The target is a TIGR04540 family protein from Eubacteriales.

Target sequence: MNILKNPTTVKSLAAQIIKACDSYIGLKMPEKQLKELITYYASQHGEKLFSHNGLNPTIQNRIGKKRSELVNIMLLGFQTKLWG

Starting minibinder sequence: MKENYSKEELMELLRKSFFDLTKGKANVELLEEVKEIVIQAKRFMKANEGEAGTDEMRKIKVLHDFAVDAFLESAPKIAPELADELIDFLAKN

Structure prediction before any mutation:
């Protein structure tokens, strides 16, 4: 699966997240790999992934409600570590 | 059909259902199998409502919702009675 680690736009980041989520759901990617990738995007591309209230609304609109929830699930430990 | 599933078993079955449906090979037999899996996952979530906020139960819900959407993309044309049965089941639960 060709997934860009360092997309340069919000649109490209959303496209990678769709690919990664769909690969996980469809048995092409293990959960550990999805969590690592989403965590990497959060740490290195946070300005594209987040707004001040959580996930960037543009990302949410592009990837959909179900994938947005999956992303939030993968990030639960990430946000806890930021506060702890 | 198995009545007691582990969380891991349900997640694997739901992901497999999504995989099988999205390969473009939907047929009545596959739709029957997926309908049963989705129903059992819904029953499992209802039986375990006290854990609904945990990471694992949230994952089961997401995977369940993906499998339902994949089912409903194919089922009304191929096996409309199966689609109606699932819709009725989900409305009650």
């Amino acid at each position: 699966m060709n997934i860009l680690k360092n997309p340069t736009t919000v649109k490209s980041l959303a496209a990678q997240i769709i690919k990664a989520c769909d690969s996980y759901i469809g048995l092409k990617m293990p959960e550990k790999q999805l969590k690592e990738l989403i965590t990497y995007y959060a740490s290195q591309h946070g300005e594209k992934l987040f707004s001040h209230n959580g996930l960037n609304p543009t990302i949410q609109n592009r990837i959909g409600k179900k994938r947005s929830e999956l992303v939030n699930i993968m990030l639960l430990g990430f946000q806890t570590k930021l506060w702890g | 059909m198995k009545e007691n599933y582990s969380k891991e078993e349900l997640m694997e079955l739901l992901r497999k259902s999504f995989f099988d449906l999205t390969k473009g090979k939907a047929n009545v037999e596959l739709l029957e199998e997926v309908k049963e899996i989705v129903i059992q996952a819904k029953r499992f979530m209802k039986a375990n409502e006290g854990e609904a906020g945990t990471d694992e139960m949230r994952k089961i819900k997401v995977l369940h919702d993906f499998a339902v959407d994949a089912f409903l993309e194919s089922a009304p044309k191929i096996a409309p009675e199966l689609a109606d049965e699932l819709i009725d089941f989900l409305a009650k639960n």

Every structure here, and every gain, loss or tie, is a computational estimate rather than a measurement.

## Step 1: F66W+D69G

The first variant is F66W+D69G, and it is predicted to bind far more loosely than the starting design. In the binder's third helix, Phe66 rests against the target's Ile25, Lys66 and Arg67, while Asp69 forms a salt bridge with that same lysine. The variant has no reliable modelled placement on the target. Tryptophan may be too bulky, and glycine gives up the charge and tends to weaken helices, but the two effects cannot be separated here.

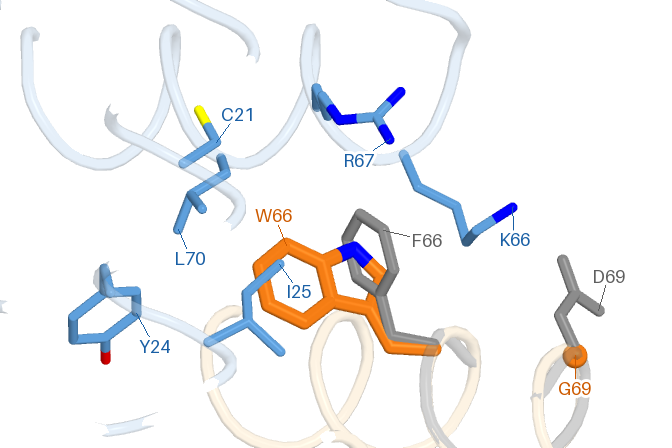
F66W+D69G overlaid on the earlier pose, with old side chains in gray, new ones in orange and target residues, including Ile25, Lys66 and Arg67, in blue. These views use one predicted model apiece and draw its polar contacts as dashes; the description keeps to bonds found in a majority of the models.

## Step 2: R15F+K16W

For R15F+K16W, the computed call is far worse. Arg15, in the binder's first helix, hydrogen-bonds to the backbone of target Tyr24 and Met29 and lies against Tyr24, Ile25 and Leu27. Binder Lys16 only grazes that leucine. With both replaced, no convincing complex emerges. Phenylalanine cannot make arginine's side-chain hydrogen bonds, a plausible cause, although the tryptophan may also contribute.

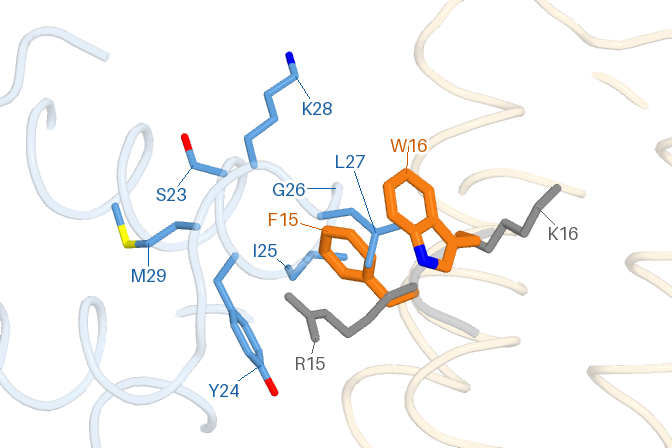
R15F+K16W overlaid on the earlier pose, near target Tyr24, Ile25, Leu27 and Met29.

## Step 3: L63Y+D69E

The L63Y+D69E variant's predicted grip on the target is far looser than before. Binder Leu63 makes a hydrophobic contact with target Ile25, and tyrosine brings a larger ring with a polar tip to that spot. Glutamate keeps the charge that binder Asp69 offers target Lys66, but on a longer arm. The variant's position is too uncertain to show which change does the damage.

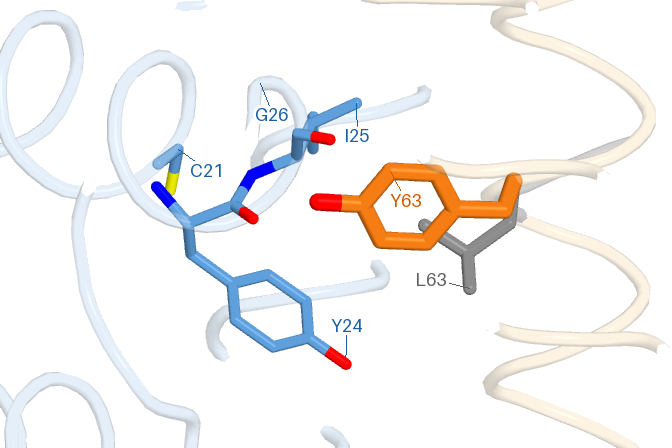
L63Y overlaid on the earlier pose, beside target Cys21, Tyr24, Ile25 and Gly26.

## Step 4: K59E+F66L

Predicted affinity for K59E+F66L is severely compromised. Binder Lys59 forms a salt bridge with target Glu31 and touches Ile73, so reversing its charge could turn attraction into repulsion. Meanwhile, leucine at binder position 66 offers less surface than the ring it replaces. Either could matter, and there is no dependable bound structure to consult.

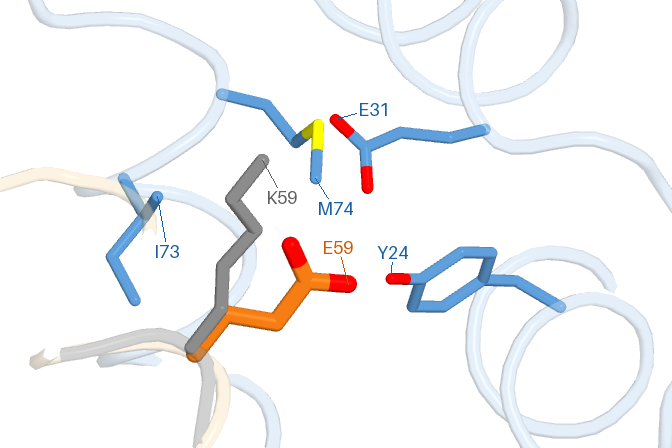
K59E overlaid on the earlier pose, with target Tyr24, Glu31, Ile73 and Met74.

## Step 5: L63Y

This time L63Y is evaluated alone, and the result is a far looser predicted binder than the current lead, still the starting design. Even with binder Asp69 intact, the variant finds no clear seat on the target. The tyrosine is therefore enough to cause a large loss, perhaps because the space beside target Ile25 fits leucine but not a long, rigid ring. The effect of D69E alone stays unknown.

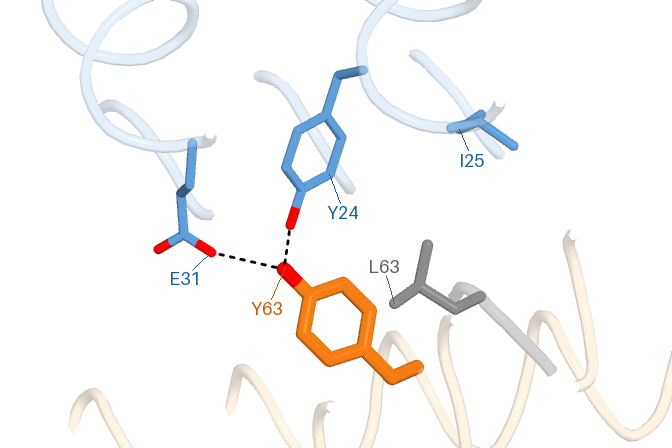
L63Y with target Tyr24, Ile25 and Glu31.

## Step 6: F18N

For F18N, the computed call is far better. Both the old phenylalanine and the new asparagine, in the binder's first helix, sit against target Ile25. Elsewhere, binder Lys59 loses its packing against target Glu31 but keeps the salt bridge. These contacts do not explain so large a gain, though a smaller, polar residue may be easier to accommodate here. F18N is carried forward in the current lead.

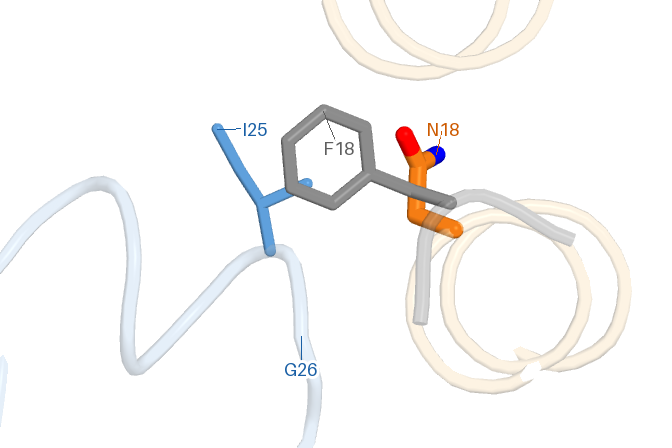
F18N beside target Ile25 and Gly26.

## Step 7: R15M+F19L

The R15M+F19L variant's modelled grip is much looser than the current lead's. Binder Met15 still reaches target Leu27, but it loses arginine's packing against Tyr24 and the hydrogen bonds to the Tyr24 and Met29 backbone. Binder Leu19 keeps phenylalanine's contact with target Gly26 and drops the one with Leu27. As in step 2, the result suggests that the arginine's hydrogen bonds matter, though a second change again clouds the comparison.

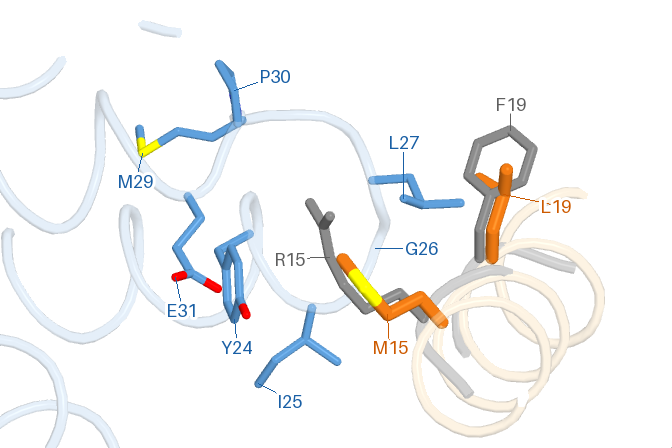
R15M+F19L along the target stretch that includes Tyr24, Gly26, Leu27 and Met29.

## Step 8: F66M

Expected affinity for F66M is badly compromised. Methionine is hydrophobic, like the binder phenylalanine it replaces, yet the variant cannot be placed on the target with confidence. A broad, rigid ring probably covers target Ile25 and the hydrocarbon stems of Lys66 and Arg67 in a way that a slim, flexible chain cannot.

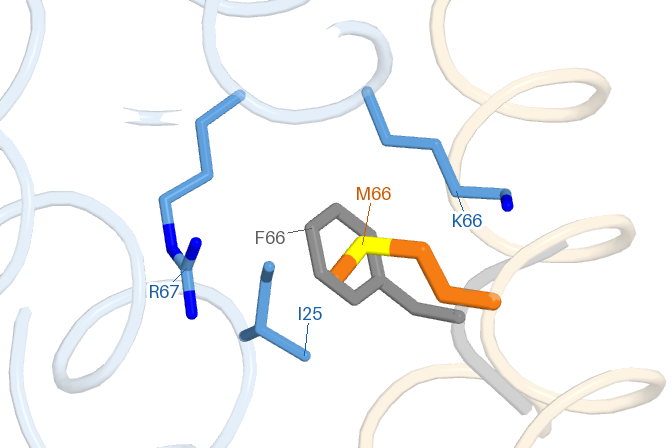
F66M with target Ile25, Lys66 and Arg67.

## Step 9: F66R

Next comes F66R, which is predicted to bind far more loosely than the current lead. Its bound arrangement is unresolved, but the surroundings of binder Phe66 suggest a reason. Arginine removes the ring from target Ile25 and would bring a positive charge close to target Lys66 and Arg67, both already positive.

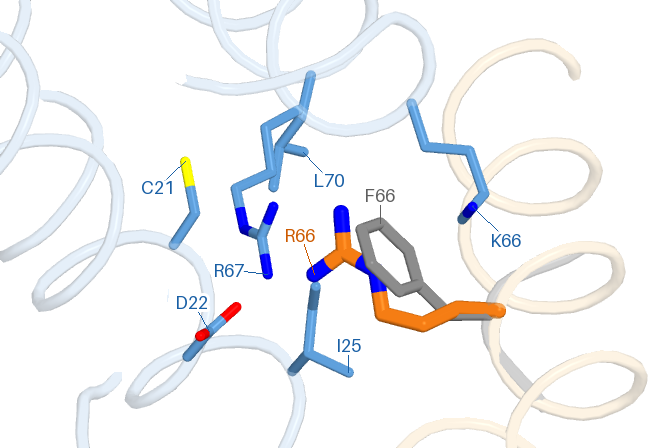
F66R overlaid on the earlier pose, near target Ile25, Lys66, Arg67 and Leu70.

## Step 10: K59N+F66E

The prediction for K59N+F66E is far worse. Glutamate at binder position 66 might seem a good partner for target Lys66 and Arg67, but it sacrifices the nonpolar face that meets Ile25. Asparagine at binder position 59 also removes the charge that pairs with target Glu31. No trustworthy complex results, which fits a need for phenylalanine without isolating it.

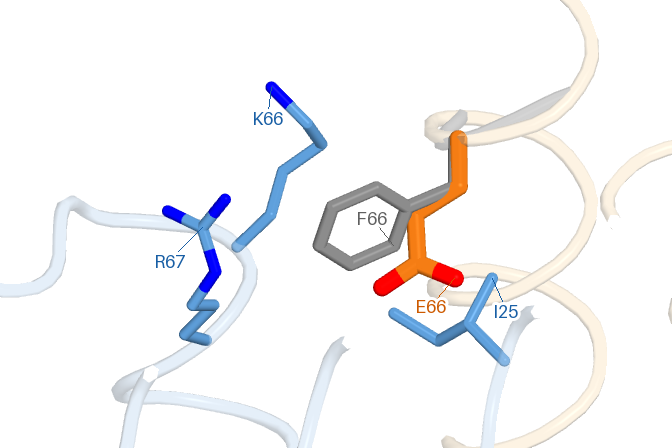
F66E overlaid on the earlier pose, facing target Ile25, Lys66 and Arg67.

## Step 11: V62M

The V62M variant's predicted hold on the target is far looser than before. Val62 sits in the binder's third helix, one turn from Phe66, and leans on target Glu69. With methionine there, the binder has no well-defined docking position. The longer side chain may not fit where the two proteins come close together.

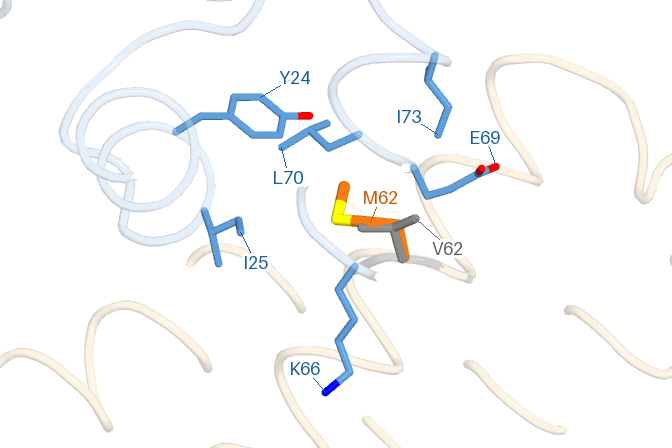
V62M overlaid on the earlier pose, among target Lys66, Glu69, Leu70 and Ile73.

## Step 12: V62T

Computed affinity for V62T is compromised, though less severely than for V62M. Threonine is close to valine in shape, with a hydroxyl in place of a methyl group. Where valine rests against target Glu69, it only brushes Lys66, Glu69, Leu70 and Ile73. Binder Lys59 regains its packing against target Glu31, but that does not make up the loss. Together, the two variants suggest that position 62 needs to be both compact and nonpolar.

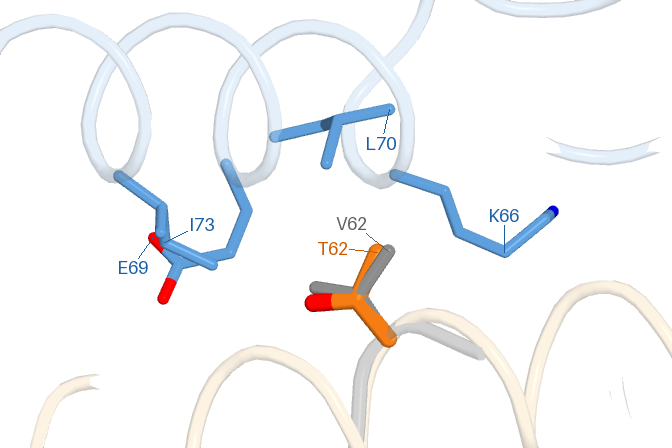
V62T with target Lys66, Glu69, Leu70 and Ile73.

## Step 13: E12Y

The change under evaluation is E12Y, and it gives a tighter predicted binder than the current lead. Glu12, in the binder's first helix, has no lasting contact with the target, whereas tyrosine reaches Leu27 in a target loop. Covering that hydrophobic side chain with a ring is a likely source of the gain. Binder Phe19 also picks up target Lys28, and binder Lys59 again lies against target Glu31. E12Y joins F18N in the current lead.

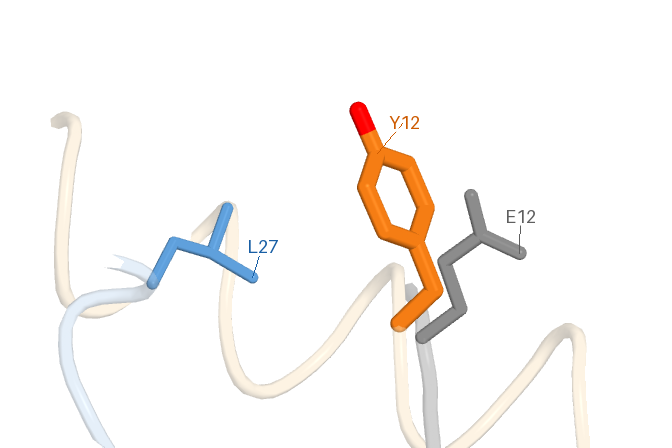
E12Y beside target Leu27.

## Step 14: F19K+D55E

For F19K+D55E, the computed call is better. Binder Lys19 keeps the contacts with target Gly26 and Leu27, presumably through its hydrocarbon stem, but loses Lys28. In the third helix, binder Glu55 touches target Leu76 as aspartate does, while coming close to the like charge of target Glu31. Binder Val62 gains a contact with target Lys66. This mixed picture does not clearly explain the improvement, and neither change can claim it alone. Both enter the current lead.

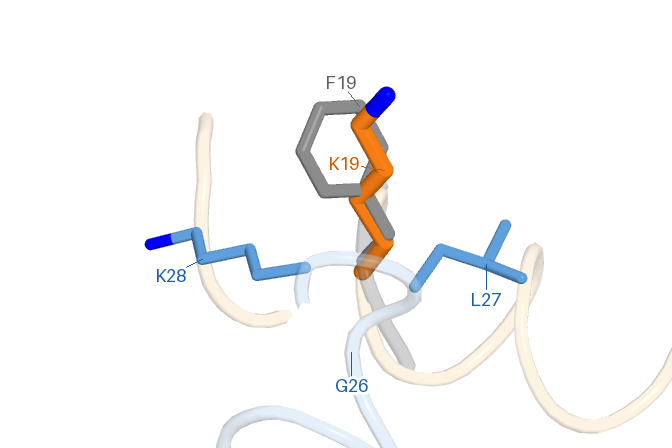
F19K beside target Gly26, Leu27 and Lys28.

## Step 15: G50S

The G50S variant's modelled grip is about as tight as before. Position 50 lies in a binder loop, where neither glycine nor serine makes sustained contact with the target. A small side chain there apparently has little to add or disturb, and the current lead keeps its glycine.

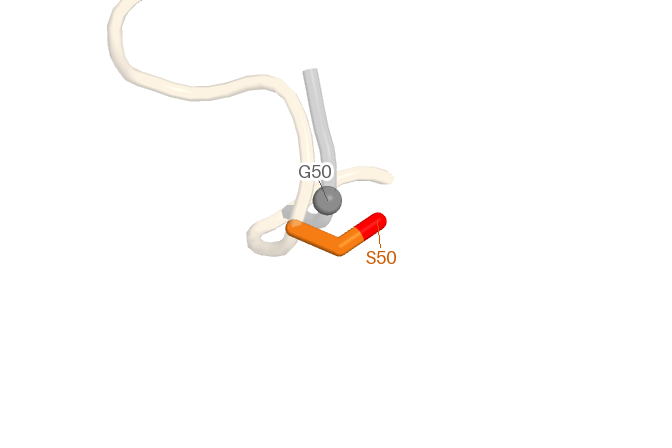
G50S, with no target residue near enough to be drawn.

## Step 16: K16E

Predicted affinity for K16E is essentially unaltered. In the current lead, Lys16 of the first helix lies against target Leu27, and glutamate does the same. The contact probably relies on the carbon chain that both residues offer, so the charge at the tip matters little. Lys16 stays.

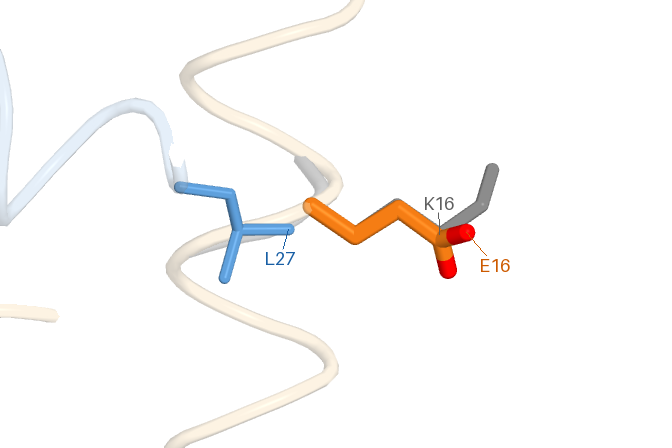
K16E beside target Leu27.

## What the target wants

The best design in the series carries E12Y+F18N+F19K+D55E. It is predicted to bind far better than the start, with a confidently modelled interface.

Final sequence: MKENYSKEELMYLLRKSNKDLTKGKANVELLEEVKEIVIQAKRFMKANEGEAGTEEMRKIKVLHDFAVDAFLESAPKIAPELADELIDFLAKN

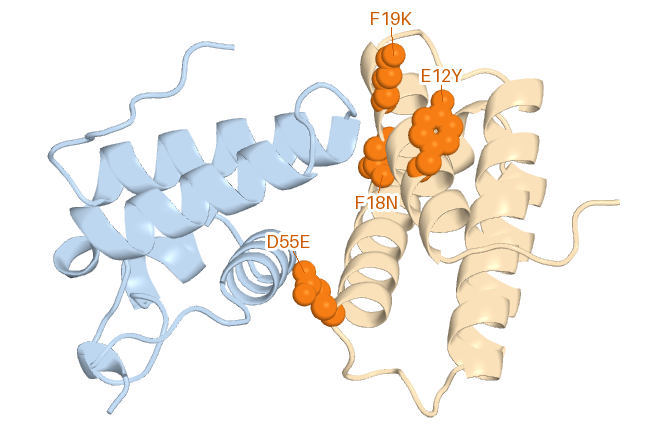
The whole final complex, with the target in pale blue, the binder in pale orange and the side chains that differ from the start as orange spheres.

The predictions favor a binder that meets this target with two helices. On the first, they favor Arg15 for hydrogen bonds to the backbone of target Tyr24 and Met29, tyrosine at position 12 to cover target Leu27, and small, polar asparagine over phenylalanine at position 18, beside target Ile25. Binder position 16 accepts either lysine or glutamate, and position 19 accepts lysine, at least alongside D55E.

On the third helix, they favor a closely fitted nonpolar set: binder Val62 against target Lys66 and Glu69, leucine rather than tyrosine at position 63, and Phe66 across target Ile25, Lys66 and Arg67. Around these, binder Arg58, Lys59 and Asp69 form salt bridges with target Glu69, Glu31 and Lys66, respectively, although no step isolates their worth.

The clearest things to avoid, by these predictions, are replacing binder Phe66, putting tyrosine at position 63, and making position 62 longer or more polar. Variants that replace binder Arg15, Lys59 or Asp69 also fare far worse, but always with a second change, so keeping those residues is a sensible precaution.